# Side-chain replacements in a minibinder for a Vibrionaceae carrier domain protein

The target was a carrier domain-containing protein from Vibrionaceae.

Target sequence: MFSVIVEIISKIKNDPSLIKIATPESHLIEDLNLDSLDIIDFLLELEVAFDLKFDFDKIDFSMMESIHALQAFIEQEKERSATA

Starting binder sequence: NSAAAKRARRRRIYRRHEPEREEAEEYLREQLAEEGLSIDELSGEELRAFVAGLFREVLDERLEARERGEPVDEEEARLVAPAFLYFLLERSQ

The two are predicted to dock like this:
């Protein structure tokens, strides 16, 4: 999951060095420099990659604080989709 | 947060432009005014639900356009994306 997320970010930013720089603790906005439009494209790519539809009403923005937090959010959304 | 993480965050915030955040607030005020609402009178939960609805709609449209090989509508995304990011920044404080 980590490598898929970082590949998506690297592609969006057109910056292959992010594959080397990113860690599970990397902050998506401050460390990886996603801007507002990047966030849209990023979330779209995540929904495609994991076959999900995120419920943004329930989103805890802590998911943007690290790739690890984002992975936990994706797992939570998979569980919600399975029971909804 | 570590002192290094706080310094990096501050530098990135200064790099990000004030107009993007101001544009997002203006957009939200306009959308809420169409419903007869003021942003200053909404709870954080009410504002979250409103922004979430706008953002979900934009993502659905982009996903559908991409699947059909059609161009995406960037106009609404450019307004909704900063609104979503503004909500993030307000929470992070």
């Amino acid at each position: 999951m980590f490598s898929v997320i970082v590949e998506i970010i690297s592609k969006i930013k057109n910056d292959p060095s992010l594959i080397k720089i990113a860690t599970p603790e990397s902050h998506l906005i401050e460390d990886l420099n996603l801007d507002s439009l990047d966030i849209i494209d990023f979330l779209l790519e995540l929904e495609v990659a994991f076959d999900l539809k995120f419920d943004f009403d329930k989103i805890d923005f802590s998911m943007m604080e690290s790739i690890h937090a984002l992975q936990a959010f994706i797992e939570q959304e998979k569980e919600r989709s399975a029971t909804a | 947060n570590s002192a290094a993480a706080k310094r990096a965050r501050r530098r990135r915030i200064y790099r990000r432009h004030e107009p993007e955040r101001e544009e997002a607030e203006e957009y939200l005020r306009e959308q809420l005014a169409e419903e007869g609402l003021s942003i200053d009178e909404l709870s954080g939960e009410e504002l979250r639900a409103f922004v979430a609805g706008l953002f979900r709609e934009v993502l659905d449209e982009r996903l559908e356009a991409r699947e059909r090989g059609e161009p995406v509508d960037e106009e609404e995304a450019r307004l909704v994306a900063p609104a979503f990011l503004y909500f993030l920044l307000e929470r992070s404080q």

All structures and binding outcomes described here came from computational prediction, and none was measured.

## 1. D40E+R91Q

Binder residues D40, in a loop, and R91, in helix 3, had no stable contact with the target. Replacing both left predicted affinity about level with that of the parent sequence, the best design so far. E40 and Q91 formed no lasting contacts either, and the candidate was set aside.

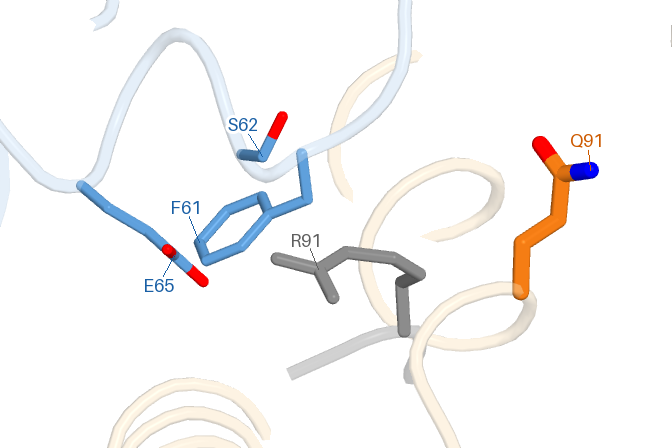
R91Q with target F61, S62 and E65; in all close-ups the old side chain is gray, the new one orange and target residues blue. Throughout, dashed lines are the polar contacts of just the one model drawn; the description keeps to bonds found in a majority of the models.

## 2. A77D

The binder's A77, in helix 3, grazed target L37 and I40. With aspartate there, predicted binding was essentially unchanged. D77 rested against I40, but a carboxylate probably had little to gain from a hydrocarbon side chain. Alanine stayed.

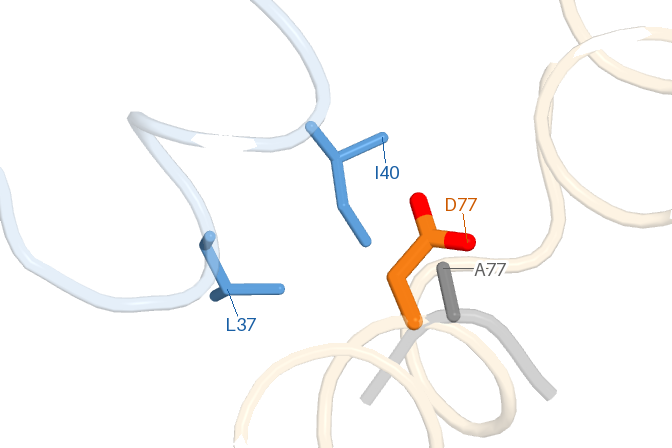
A77D with target L37 and I40.

## 3. R66Y

In helix 2, binder R66 formed a salt bridge with target E45. The replacement had no appreciable effect on predicted affinity and was not kept. Y66 found no steady partner, while binder R62 gained contact with target L44. The E45 bridge appeared dispensable, perhaps because water competes well for exposed charges.

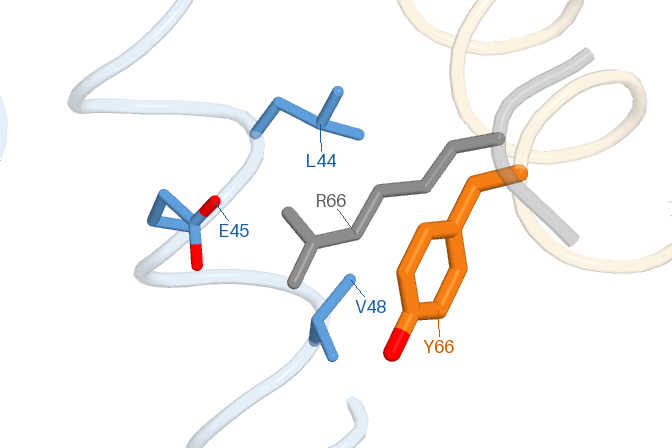
R66Y with target L44, E45 and V48.

## 4. E20R

Binder E20, in helix 1, only brushed target S36. Reversing its charge was predicted neither to improve nor to impair binding. R20 made no stable contact, and the pose shifted, separating binder R9 from target E30 and binder L88 from target F61. The contacts did not explain why these losses were tolerated. The parent sequence remained.

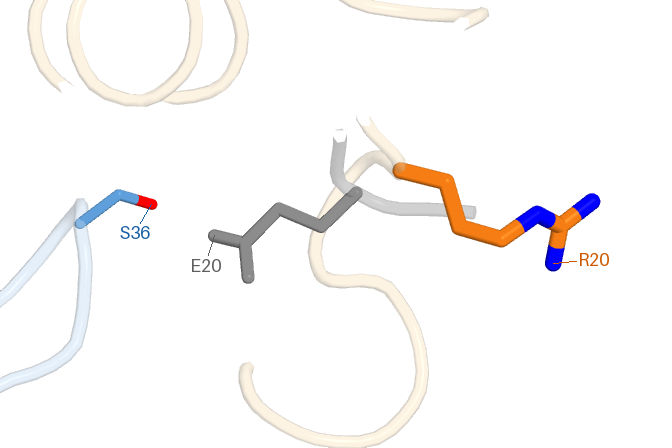
E20R with target S36.

## 5. R15Q+R91Q

Neither binder arginine, R15 in helix 1 or R91 in helix 3, engaged the target consistently. Predicted affinity held steady when both became glutamine. The new side chains also lacked partners, suggesting that these two charges mattered little. Neither replacement was carried forward.

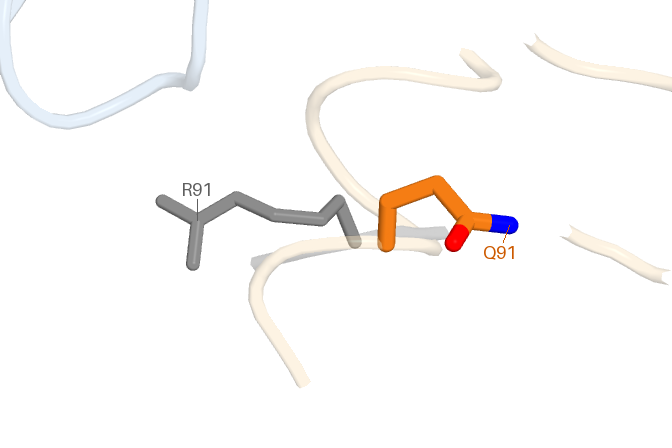
R91Q, with the old binder overlaid on the new pose and no target residue near enough to draw.

## 6. E74D+F84W

Both positions lay in binder helix 3, where E74 skimmed target L37 and F84 lay against target F56. Predicted affinity rose, and this candidate became the parent sequence.

D74 settled against L37. W84 reached target L43, F56, I59 and M64 and hydrogen-bonded to the F56 backbone, while binder L59 added contact with target L44. Tryptophan offers a broader ring than phenylalanine, plus an NH donor, which plausibly suited this hydrophobic patch. Because the replacements arrived together, neither could be credited alone.

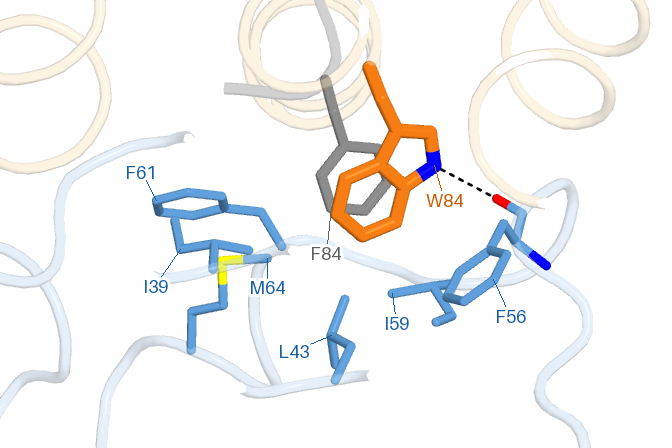
F84W with target I39, L43, F56, I59, F61 and M64.

## 7. E70G+D74E

Binder loop residue E70 had no steady target partner, while D74 leaned on target L37. The pair of replacements was predicted to impair binding and was dropped. G70 made no stable contact, and the restored E74 again only skimmed L37, although binder L88 gained target D60. The shorter acid may have fitted better at 74, but a loop loosened by glycine could also have been responsible.

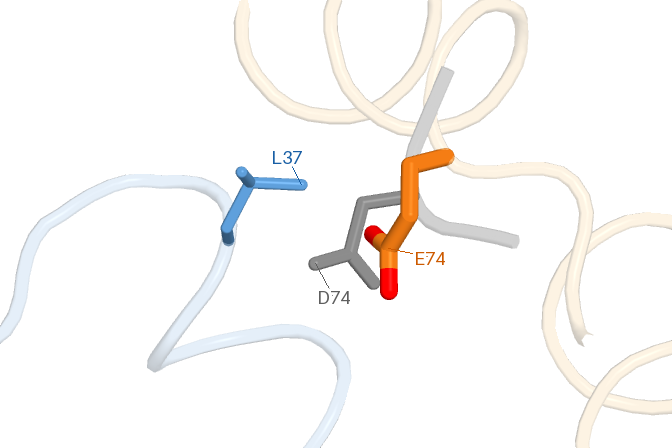
D74E with target L37.

## 8. R78E

Binder R78, in helix 3, lay against target L37. Predicted affinity hardly moved with the opposite charge, so arginine was retained. E78 touched the same leucine, suggesting that the contact relied on the methylene groups that both side chains carry.

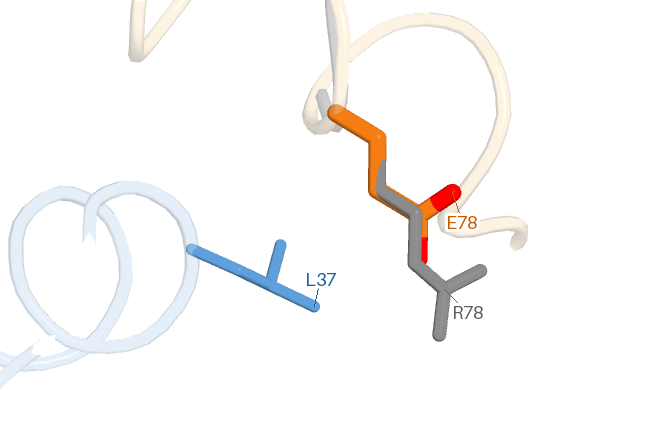
R78E with target L37.

## 9. R16V+D60R

In helix 1, binder R16 lightly touched target I29 and E30. In helix 2, binder D60 bridged to target K53 while sitting near the like-charged target E47. Predicted affinity fell sharply, and the candidate was discarded.

The complex could not be modelled with confidence, leaving no new contacts to interpret. Arginine at 60 may have repelled K53, or valine, a poor helix former, may have disturbed helix 1. The two effects could not be separated.

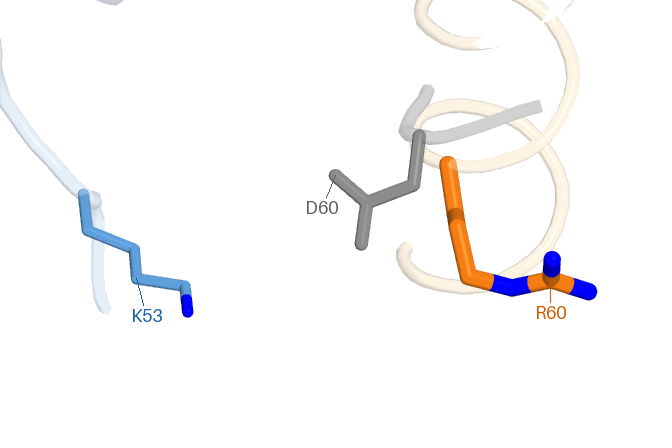
D60R with target K53.

## 10. A81V

The binder's small A81, in helix 3, sat against target S36 and I40. Valine left predicted binding much as it was and was not adopted. V81 added target I39, but binder W84 traded target L43 and its backbone hydrogen bond to F56 for contact with F61, which binder R10 lost. The extra bulk seemed to rearrange the packing without a net benefit.

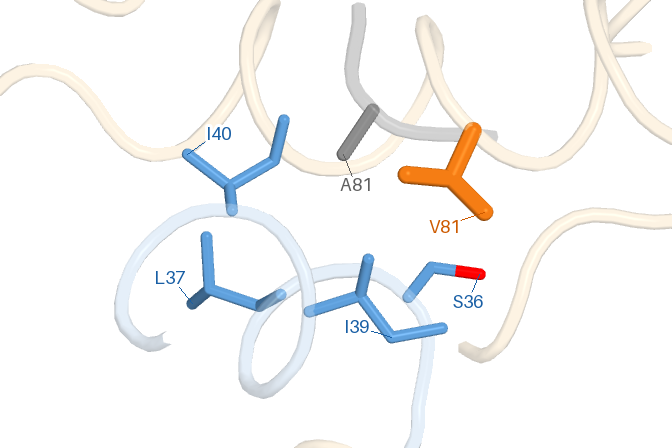
A81V with target S36, L37, I39 and I40.

## 11. R78Q

This candidate put a neutral amide in place of binder R78, the neighbor of target L37. No clear change in affinity was predicted, and the parent sequence stood. Q78 maintained the contact. Positive, negative and neutral side chains had now fared alike, so charge appeared unimportant here.

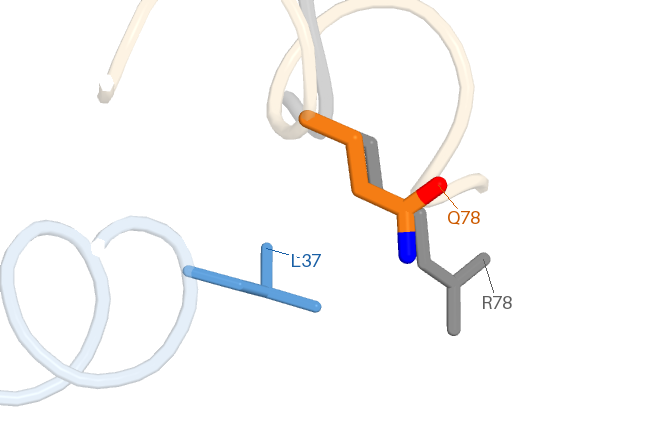
R78Q with target L37.

## 12. R10K+I13F

On binder helix 1, R10 contacted target F61 and formed a salt bridge with target E65, while I13 touched target E30 and F61. Together the replacements were predicted to impair binding, and neither was kept.

K10 had no steady partner, F13 lay against target I29 instead, and binder R9 lost its bridge to E30. Binder E20 and L85 gained contacts with target S36, apparently too little to compensate. Either the shorter lysine or the bulky ring could have unsettled helix 1.

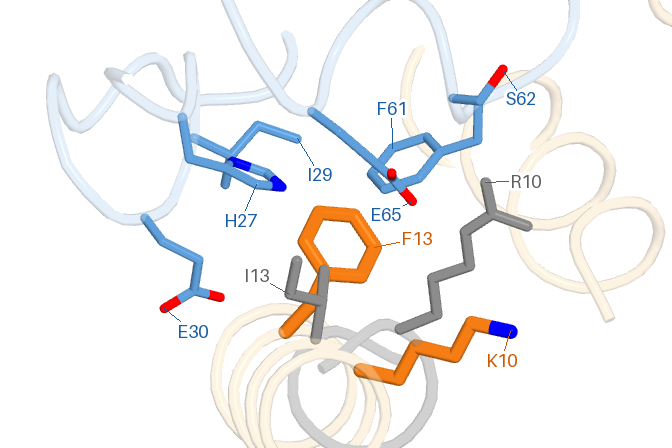
I13F and R10K with target H27, I29, E30, F61, S62 and E65.

## 13. R9K

Binder R9, in helix 1, rested on target H27 and E30 and formed a salt bridge with the latter. With lysine, predicted affinity fell, so arginine stayed.

K9 kept only H27. Binder R10 also lost target F61, and binder A81 lost target I40. Preserving the charge was not enough: arginine's longer reach and broad, hydrogen-bonding guanidinium group probably helped hold this helix against E30.

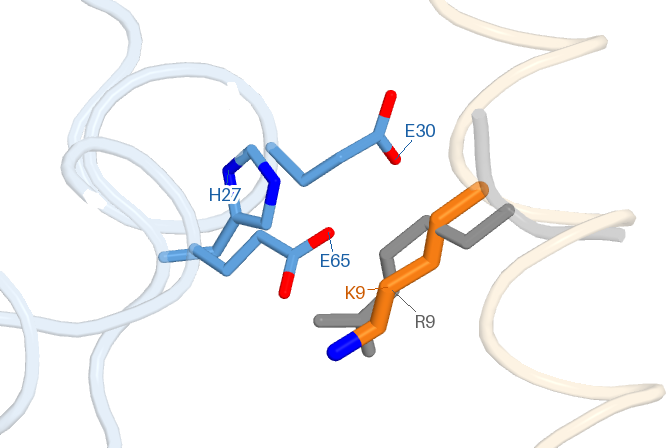
R9K with target H27, E30 and E65.

## 14. R12Q

One helical turn along, binder R12 also bridged to target E30. Predicted affinity was about the same with glutamine, which was not carried forward. Q12 only grazed E30 and binder R9 lost its bridge, but binder R16 formed a new one. The neighboring arginines seemed able to cover for each other in this candidate.

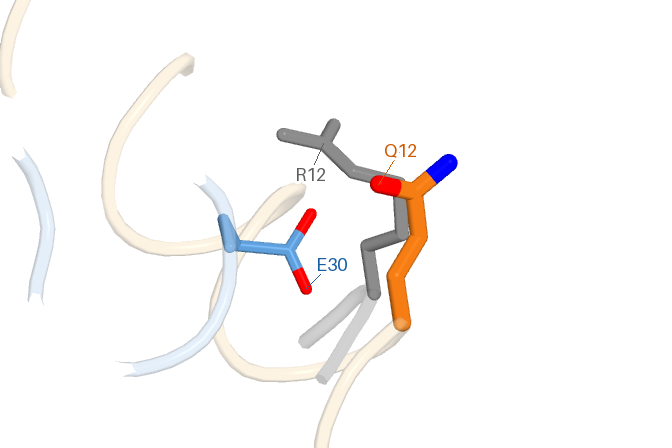
R12Q with target E30.

## 15. D74I

Binder D74 sat against target L37. Isoleucine in its place was predicted to impair binding, and the parent sequence was retained.

I74 made no stable target contact, and binder V58 lost target I40, though binder L88 gained target D60. A hydrophobic residue beside a leucine did not guarantee packing. As with glutamate earlier, leaving aspartate weakened the L37 contact, possibly because its short side chain suited the local helix geometry.

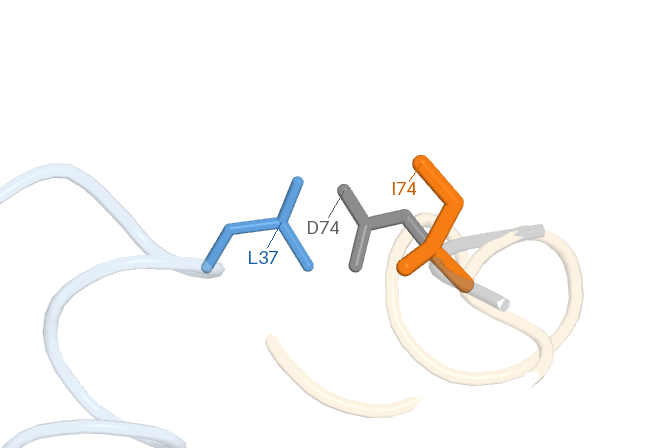
D74I with target L37.

## 16. A52S+D60N

In binder helix 2, A52 touched target F56 and D57, and D60 lay between the attraction of target K53 and the repulsion of target E47. Predicted binding stayed level, and the pair was not kept.

S52 preserved both contacts and added a hydrogen bond to the D57 backbone. N60 had no steady partner, so attraction and repulsion vanished together and may have cancelled. The K53 bridge did not appear essential, making its loss alone an unlikely explanation for candidate 9.

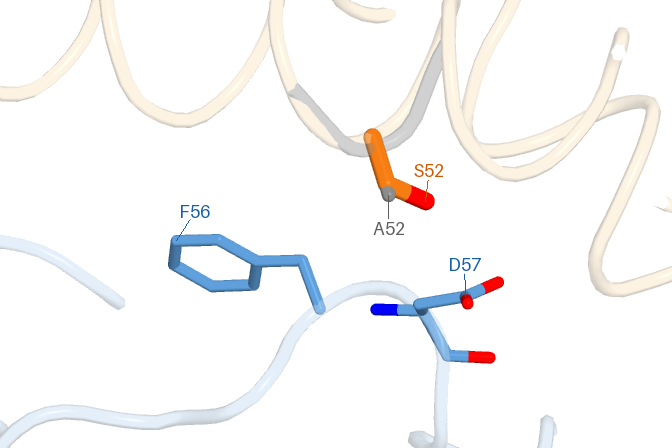
A52S with target F56 and D57.

## 17. R48G

Binder R48, in helix 2, formed a salt bridge with target D57. Removing the side chain was predicted to improve binding, and the candidate became the new parent sequence.

G48 made only slight contact with D57, but the backbone of binder A49 now hydrogen-bonded to that residue. Binder E20 gained a hydrogen bond to target S36, and binder L63 reached target V48. Losing the long arginine probably let the helix seat more closely, which outweighed the lost bridge.

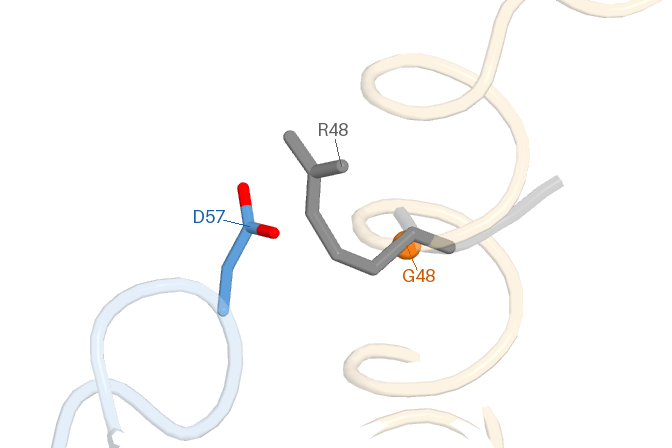
R48G with target D57.

## 18. L59V

From helix 2, binder L59 contacted target I40, L43, L44 and F56. Predicted affinity fell with valine, and leucine was kept.

V59 held L44 and F56 but no longer reached I40 or L43. Binder L85 lost target S36, while binder R62 gained L44. The shorter side chain likely left this hydrophobic center underfilled.

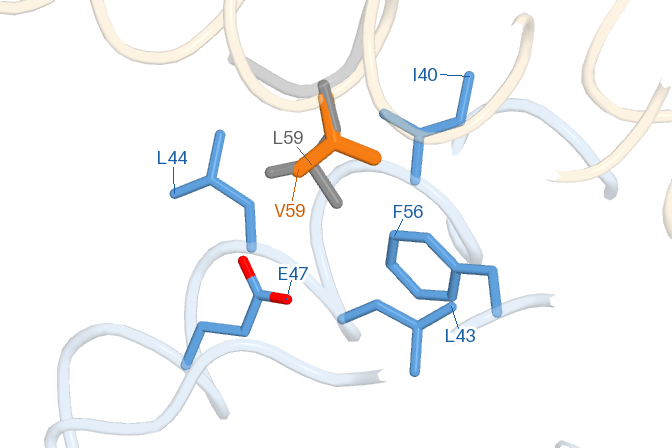
L59V with target I40, L43, L44, E47 and F56.

## 19. A81Y

Binder A81, nestled against target S36 and I40, was replaced by tyrosine. The change was predicted to impair binding severely and was rejected.

Y81 contacted target I29 and I39 instead. Binder I13 and R16 gained contacts around target H27 and I29, but helix 2 lost both the A49 hydrogen bond to target D57 and the V58 contact with target I40. A space that had tolerated valine was probably too tight for an aromatic ring, which displaced the surrounding interface.

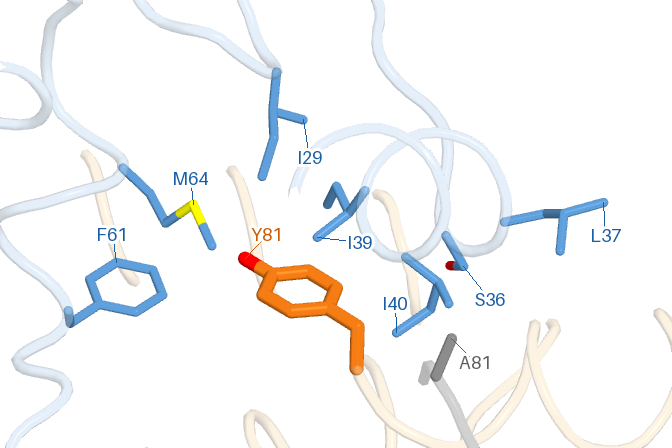
A81Y with target I29, S36, L37, I39, I40, F61 and M64.

## The final design and what the target favors

The best design was candidate 17, carrying R48G+E74D+F84W. Its predicted affinity was far above that of the starting binder, and its interface was modelled with confidence.

Final binder sequence: NSAAAKRARRRRIYRRHEPEREEAEEYLREQLAEEGLSIDELSGEELGAFVAGLFREVLDERLEARERGEPVDDEEARLVAPAWLYFLLERSQ

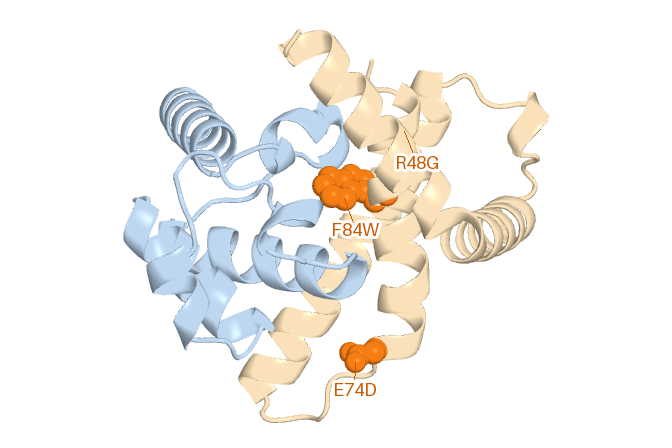
The final complex, with the target pale blue, the binder pale orange and side chains that differ from the start as orange spheres.

The predictions favored thorough coverage of the target's hydrophobic surface. Binder F55, L59 and L63 covered target I40, L43, L44, V48 and F56, with leucine preferred over valine at 59. Binder W84, L85, L88 and L89 extended that coverage to target I59, F61 and M64, although tryptophan's benefit was seen only together with D74.

Elsewhere, the predictions favored small side chains: glycine at binder 48 beside target D57, alanine or valine at 81 beside target S36 and I40, and aspartate at 74 beside target L37. On helix 1, they favored arginine at 9 facing target H27 and E30, and keeping the R10 and I13 pair. Charge mattered little at binder 15, 66, 78 and 91.

The changes to avoid, according to these predictions, were an aromatic ring at 81, a shortened side chain at 59, isoleucine at 74, lysine at 9 and, most plainly among the paired replacements, R16V+D60R.